# Minibinder substitutions at the interface with a Lentzea sigma factor

The target was an ECF-subfamily RNA polymerase sigma-70 factor from Lentzea, possibly a single domain of it.

Target sequence: MEEFSVVYRECYPRVLAYAASHAGSRLAEDITSETFTIAWRKSGQMPSNALPWLLGIARNLVRAAHRQTTTYELTDFPADDDFAVIELRAALSSLSEADQEVLTLIAWHGLAAAEAAQVLGCTTATFFVRLHRARRRLQAALWTPKFDSARESWKTS

Starting binder: MRRKRPMTEEEREYFERLFERMEKVLKRAAREYKEGKLSERVREQLQLFHLFLDFLVDDFSDSDGEDEEDPLYRRMKKLRDRFWRLLERMRR

Predicted complex (target, then binder):
């Protein structure tokens, strides 16, 4: 009981940030609330490092929310965005959801590789293989069209 | 990717201009965060640019040779670390 209250207070901002990043601000508090409701019901299974376990629960809720309404605003580009932001968003969005997830768990959420592996339900070694492959696919999405003709591209920008 | 050749002057100029733009976004994001006014748009830009910097640092590390002494690479790493520190503060 005391242990759960400490985990709740310390992990709440981390779960909220995860939910906001992956399901948007509108759903973030609802997903976070439900994450901790589920965690409370399963508190006998809570590991000593609760954060990746909590993010695993939140991940399932985000995925369920996406199945209902994954749609409208994924490709919108505000008119005044930097072209580099536009291209990065497009390249990241062109990758599979699994590849996007591996990259963002590391880059956005401050997880060690072992923690990210736990969120995804794989071994740390498997996570590193997936991370390496995701980075190569991002590289191909960003670099191959540009740097195969880099001089020509650079002159026009 | 073929990162085994030296970077051209045009490529170096591209990254220098990009890093200058990223620094402007970072400074704006830090100001807005401190004032409690960080927009979703600026937060997304911060996250995307940090992911890109993290990718670039990894990509340059796979290249042989002179990356540790290259001023552009050192700037890239410092900039990634600055983005990371702001994101860490935002997670609290």
């Amino acid at each position: 009981m005391e242990e759960f209250s400490v985990v709740y207070r310390e992990c709440y901002p981390r779960v909220l940030a995860y939910a906001a990043s992956h399901a948007g601000s509108r759903l973030a508090e609802d997903i976070t609330s439900e994450t901790f409701t589920i965690a409370w019901r399963k508190s006998g299974q809570m590991p000593s490092n609760a954060l990746p376990w909590l993010l695993g629960i939140a991940r399932n809720l985000v995925r369920a929310a996406h199945r209902q309404t994954t749609t409208y605003e994924l490709t919108d580009f505000p008119a005044d965005d930097d072209f580099a932001v536009i291209e990065l968003r497009a390249a990241l969005s062109s990758l599979s959801e699994a590849d996007q997830e591996v990259l963002t768990l590391i880059a956005w959420h401050g997880l060690a590789a072992a923690e990210a592996a736990q969120v995804l339900g794989c071994t740390t070694a498997t996570f590193f293989v997936r991370l390496h492959r995701a980075r190569r696919r991002l590289q191909a999405a960003l670099w191959t069209p540009k740097f195969d003709s880099a001089r020509e591209s650079w002159k026009t920008s | 990717m073929r990162r085994k050749r030296p970077m051209t002057e045009e490529e170096r100029e591209y990254f220098e201009r990009l890093f200058e733009r990223m620094e402007k976004v970072l400074k704006r994001a830090a100001r807005e965060y401190k004032e409690g006014k960080l927009s979703e748009r600026v937060r997304e830009q911060l996250q995307l640019f940090h992911l890109f910097l993290d990718f670039l640092v990894d990509d340059f590390s796979d290249s042989d040779g002179e990356d540790e002494e290259d001023p552009l690479y050192r700037r890239m790493k410092k900039l990634r670390d600055r983005f990371w520190r702001l994101l860490e503060r935002m997670r609290r």

Nothing was measured in the laboratory: all structures and outcomes were computational predictions.

## Helix 2 and the target surface from L88 to W143

The first mutant combined F49Y, L51M and R92D, and predicted affinity fell sharply. In binder helix 2, Y49 added a hydrogen bond to target D82 and M51 kept the leucine's hydrophobic partners, while terminal D92 made no stable contact. However, the binder shifted and lost its hydrogen bonds to the backbone of target A107 and W108.

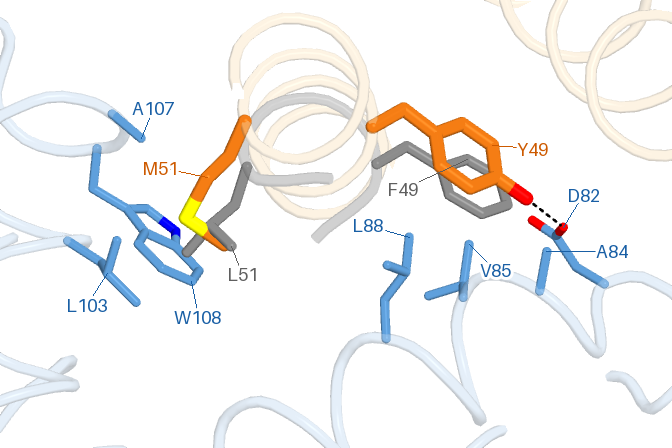
L51M and F49Y near target D82, L88 and W108, with old side chains gray, new ones orange and target residues blue. In every panel, a dashed line is a polar contact in that particular model; the description keeps to bonds found in a majority of the models.

Q47L with D59Y strengthened the modelled interaction. L47 gave up a hydrogen bond to target S21 but kept the backbone bond and packing with W108. Y59 replaced a hydrogen bond to target Q139 with packing against Q139 and W143. Either nonpolar surface could have helped, and this mutant became the template for further substitutions.

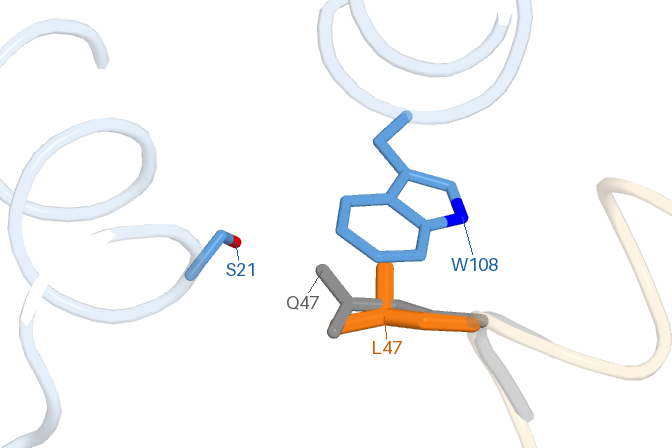
Q47L beside target S21 and W108.

E40L with F55E was predicted to bind far more weakly. L40 lost a hydrogen bond to target S25. E55 formed a salt bridge with target R135 and a hydrogen bond to Q139, but no longer lay against W143, and binder L51 lost contact with target L103 and W108. The new polar bonds apparently could not repay the lost packing.

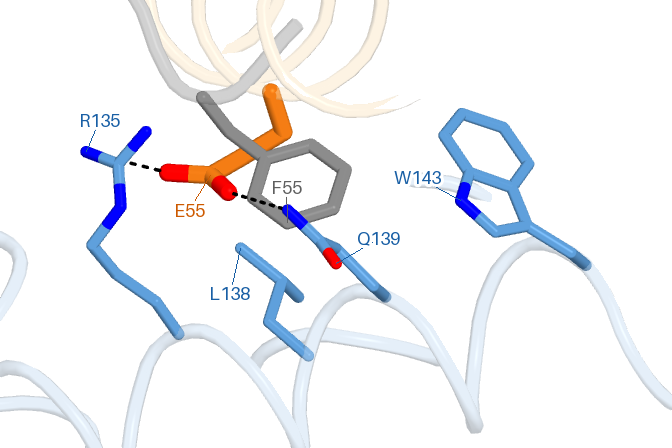
F55E among target R135, L138, Q139 and W143.

R2E, L48E and H50W together underperformed severely in silico, yielding no reliable binding mode. Binder R2 had made no lasting contact, whereas L48 had rested against target R89 and H50 had bonded to the A107 backbone. A buried charge at 48 or excess bulk at 50 may have been responsible.

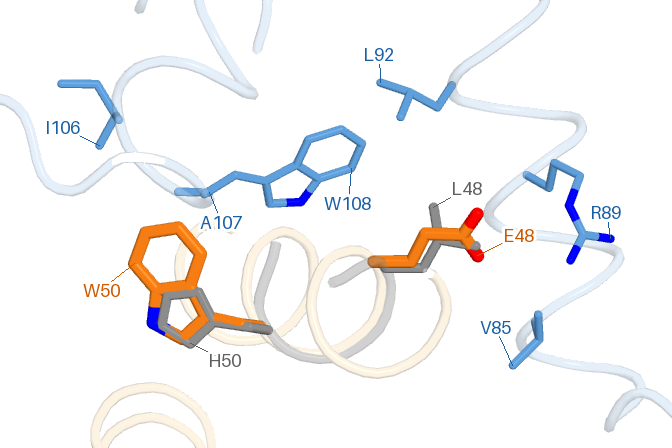
L48E and H50W laid onto the earlier pose, near target R89, L92 and A107.

Combining E44D, Q45M and F49Y was expected to hurt greatly. The binder moved: position 44 exchanged its salt bridge with target R89 for one with R135, and M45 left D81 and V85 for A107. Y49 lost the hydrophobic patch of target A84, V85 and L88. The polar groups at 44 and 45 may have helped hold the helix in register.

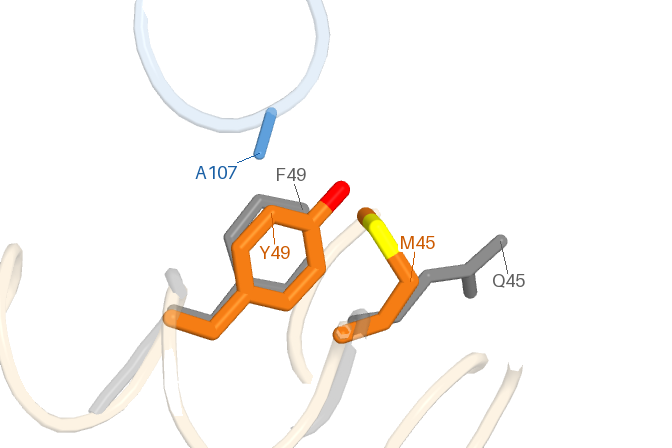
F49Y and Q45M near target A107, with the old binder laid onto the new pose.

With E11L and F52W, predicted affinity fell. L11, in helix 1, lost a hydrogen bond to target W143. W52 kept target L88 and L142 but met F147 in place of W143, from which binder F55 also separated. The larger ring may have crowded this site.

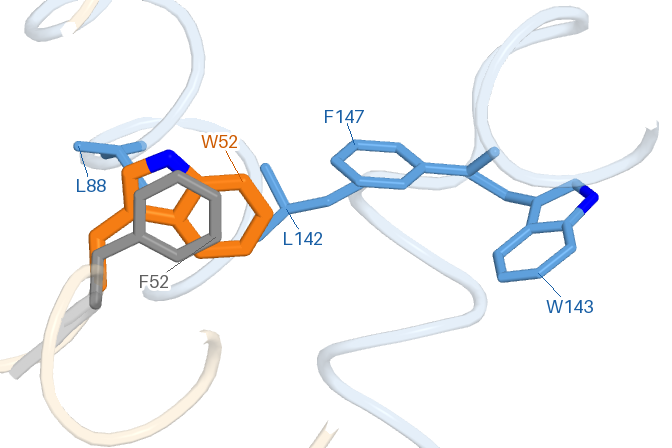
F52W among target L88, L142, W143 and F147.

## The target's W108 edge and R89 pocket

The mutant carrying R5I, L47I and R91W had a much weaker modelled interaction. Loop residue I5 reached target W154, but both I47 and W91, in helix 3, lacked their predecessors' hydrogen bonds to the W108 backbone. The binder was displaced, and H50 lost its bond to target A107, suggesting that this edge helped to position it.

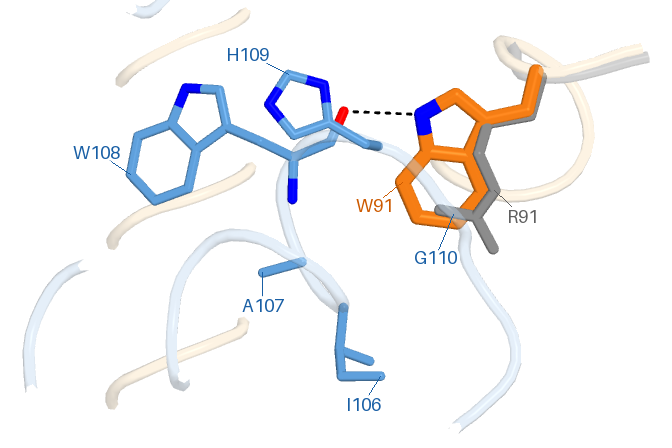
R91W near target W108, H109 and G110, with the old binder laid onto the new pose.

E10L, E44Q and L48K lowered predicted affinity steeply, and the binder could not be placed with confidence. The substitutions removed the charge that paired position 44 with target R89 and put a lysine beside that arginine, while also altering a contact with F147. Since both charges tried at 48 accompanied a lost pose, the site probably preferred a neutral residue.

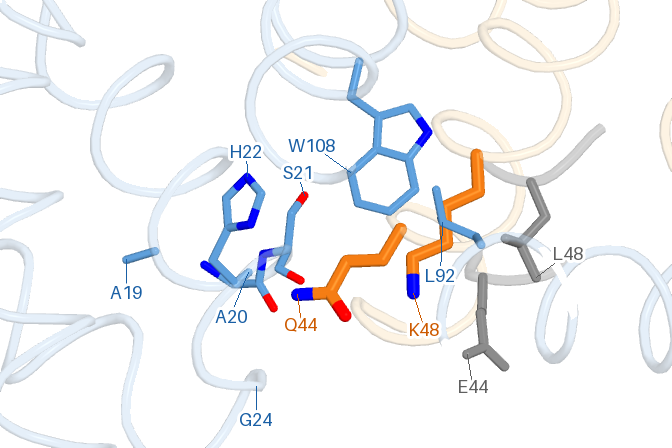
L48K and E44Q laid onto the earlier pose, near target S21, L92 and W108.

L48Y, F49Y and F55V outperformed the template in silico and were carried forward. Where leucine had met only target R89, Y48 also reached V85, L88, L92 and W108, plausibly filling a largely hydrophobic pocket. Y49 kept the phenylalanine's contacts, and the smaller V55 retained target R135, L138 and Q139. F49Y had also appeared in two weaker mutants, so its own effect remained unresolved.

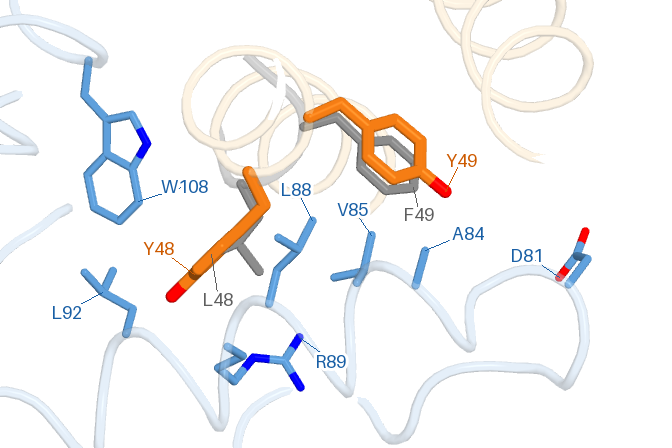
L48Y and F49Y against target V85, L88, R89, L92 and W108.

Y48G, D58Y and Y59A gave a large drop in predicted affinity. G48 left the pocket nearly empty, the binder shifted, and E44 lost its salt bridge to target R89. Y58 traded the R135 salt bridge for a hydrogen bond to target H132, while A59 still touched Q139. The missing ring at 48 was the likeliest cause.

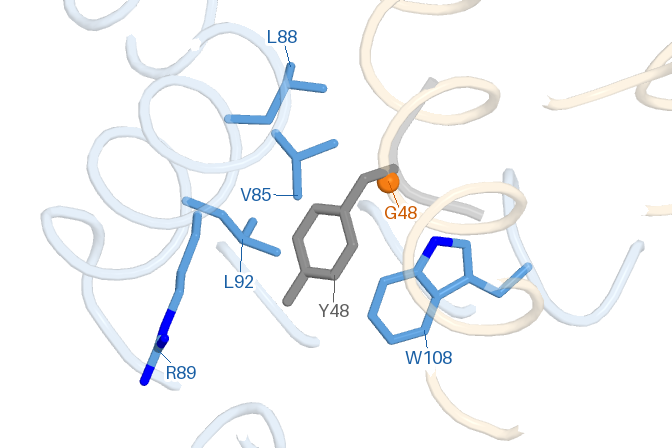
Y48G facing target V85, L88, R89, L92 and W108.

## The rim and center of the interface

Y33L with D58S left predicted affinity essentially unchanged and was not retained. Binder position 33 made no persistent contact in either form. S58 still touched target R135 without the salt bridge, which therefore appeared dispensable.

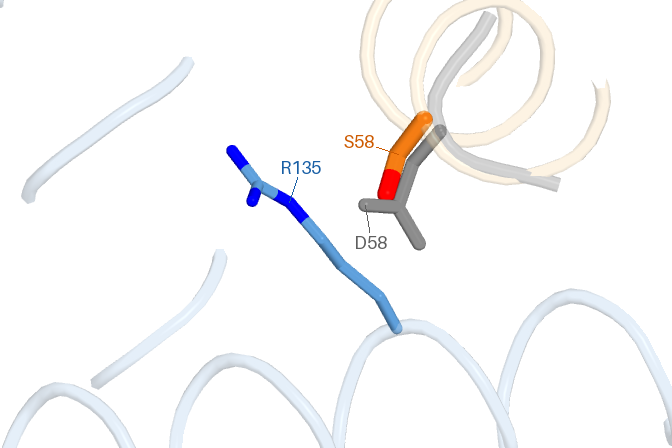
D58S beside target R135.

The H50N, F52G and E66I mutant was predicted to bind more tightly and became the template. N50 preserved the hydrogen bond to the target A107 backbone, and loop residue I66 stayed clear of the target. G52 gave up most of the phenylalanine's packing with target L88 and L142. Meanwhile binder Y14 gained contact with target W143, F15 with F147, and Y49 bonded to D82. Removing the ring may have let these neighbors settle closer, consistent with the earlier decline when tryptophan was present.

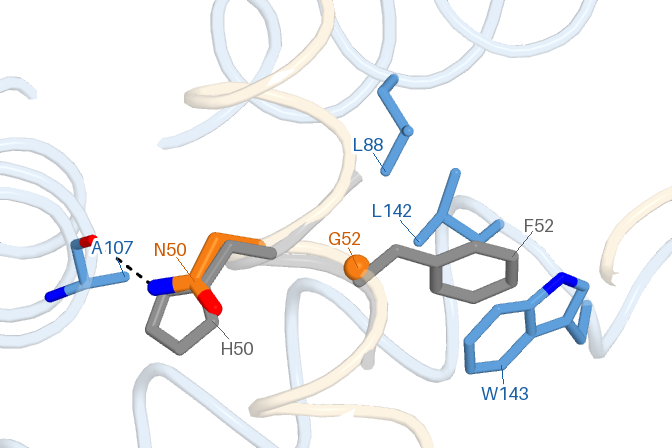
F52G and H50N near target L88, A107, L142 and W143.

R5L, L47V and R91Y weakened the modelled interaction. V47 and Y91 both kept hydrogen bonds to the target W108 backbone, and Y91 removed a like-charge pairing with target R14. However, L5 and neighboring P6 lost target W154, and binder Y14 lost W143. These losses beyond the W108 edge may have outweighed the relief.

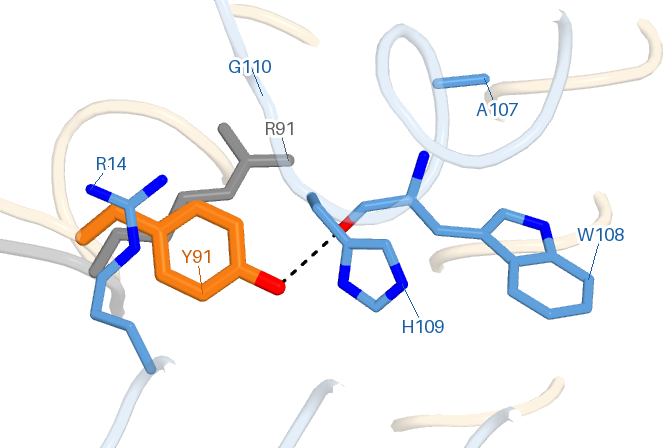
R91Y near target R14, W108 and H109.

E11Q, L18F and D64N together performed about like the template in silico and were set aside. Q11 kept target F147, and F18, in helix 1, gained packing with A84 and L88. Binder N64, R5 and P6 all lost target W154, so gains and losses may have cancelled.

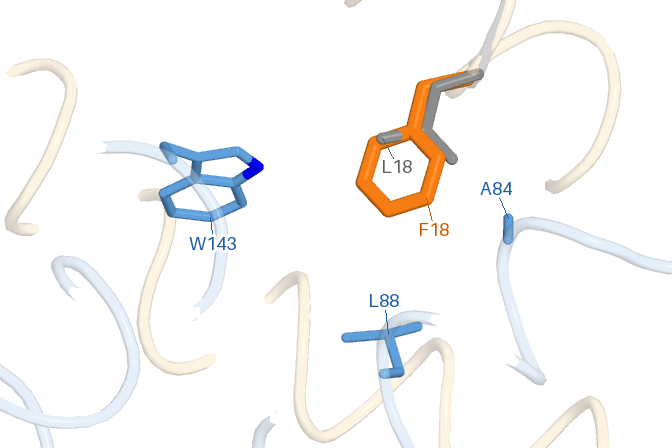
L18F near target A84, L88 and W143.

F15I, Y48M and L51M were expected to hurt. I15 lost the phenylalanine's contacts with target W143 and F147. Both methionines touched more target residues than their predecessors, but flexible chains cost more to immobilize, which may have offset that wider reach.

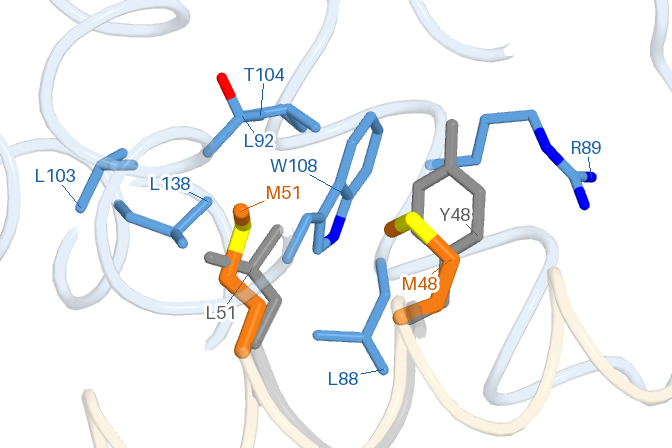
L51M and Y48M among target L88, L92, L103 and W108.

E44Y with Y48F made no appreciable difference to predicted affinity, and the template stood. Y44 lost the salt bridge to target R89 while lying against F77 and P78. F48 occupied the same pocket as tyrosine, suggesting that the ring mattered more than the hydroxyl.

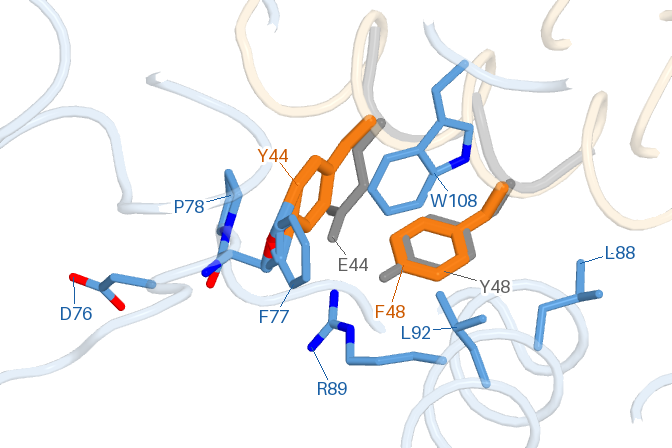
Y48F and E44Y near target F77, P78, R89 and W108.

## The complete interface

The best design carried Q47L, L48Y, F49Y, H50N, F52G, F55V, D59Y and E66I. It was predicted to bind far more tightly than the starting binder, with a confidently modelled interface.

Final binder: MRRKRPMTEEEREYFERLFERMEKVLKRAAREYKEGKLSERVREQLLYYNLGLDVLVDYFSDSDGIDEEDPLYRRMKKLRDRFWRLLERMRR

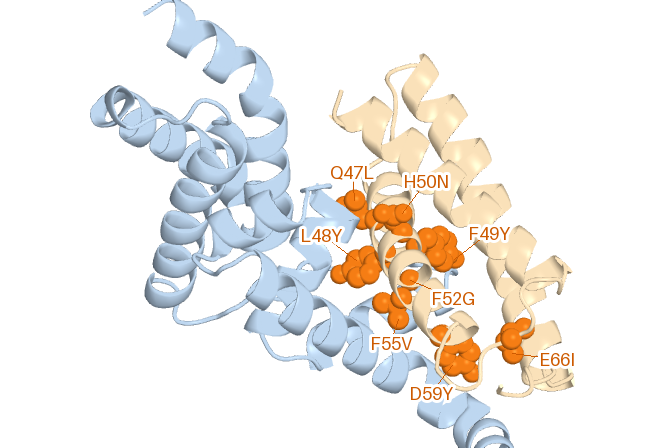
The final complex, with the target pale blue, the binder pale orange and side chains that differ from the start as orange spheres.

Although substitutions were only tested in groups, the predictions favored a largely nonpolar face on binder helix 2. It had an aromatic at 48 between target L88, R89 and W108, another at 49 against A84 and V85, leucine at 51 near L92 and L103, and an uncharged, hydrophobic residue at 55 beside L138. Binder L47, N50 and R91 supplied hydrogen bonds to the target backbone at A107 and W108. Around target W143 and F147, the favored arrangement was aromatics at 14, 15 and 59, with little bulk at 52.

The salt bridges from binder positions 44 and 58 appeared replaceable. The predictions argued against charge or glycine at 48, glutamate at 55, tryptophan at 50 or 52, methionine at 51, and combinations that disturbed the hydrogen bonds to the target backbone.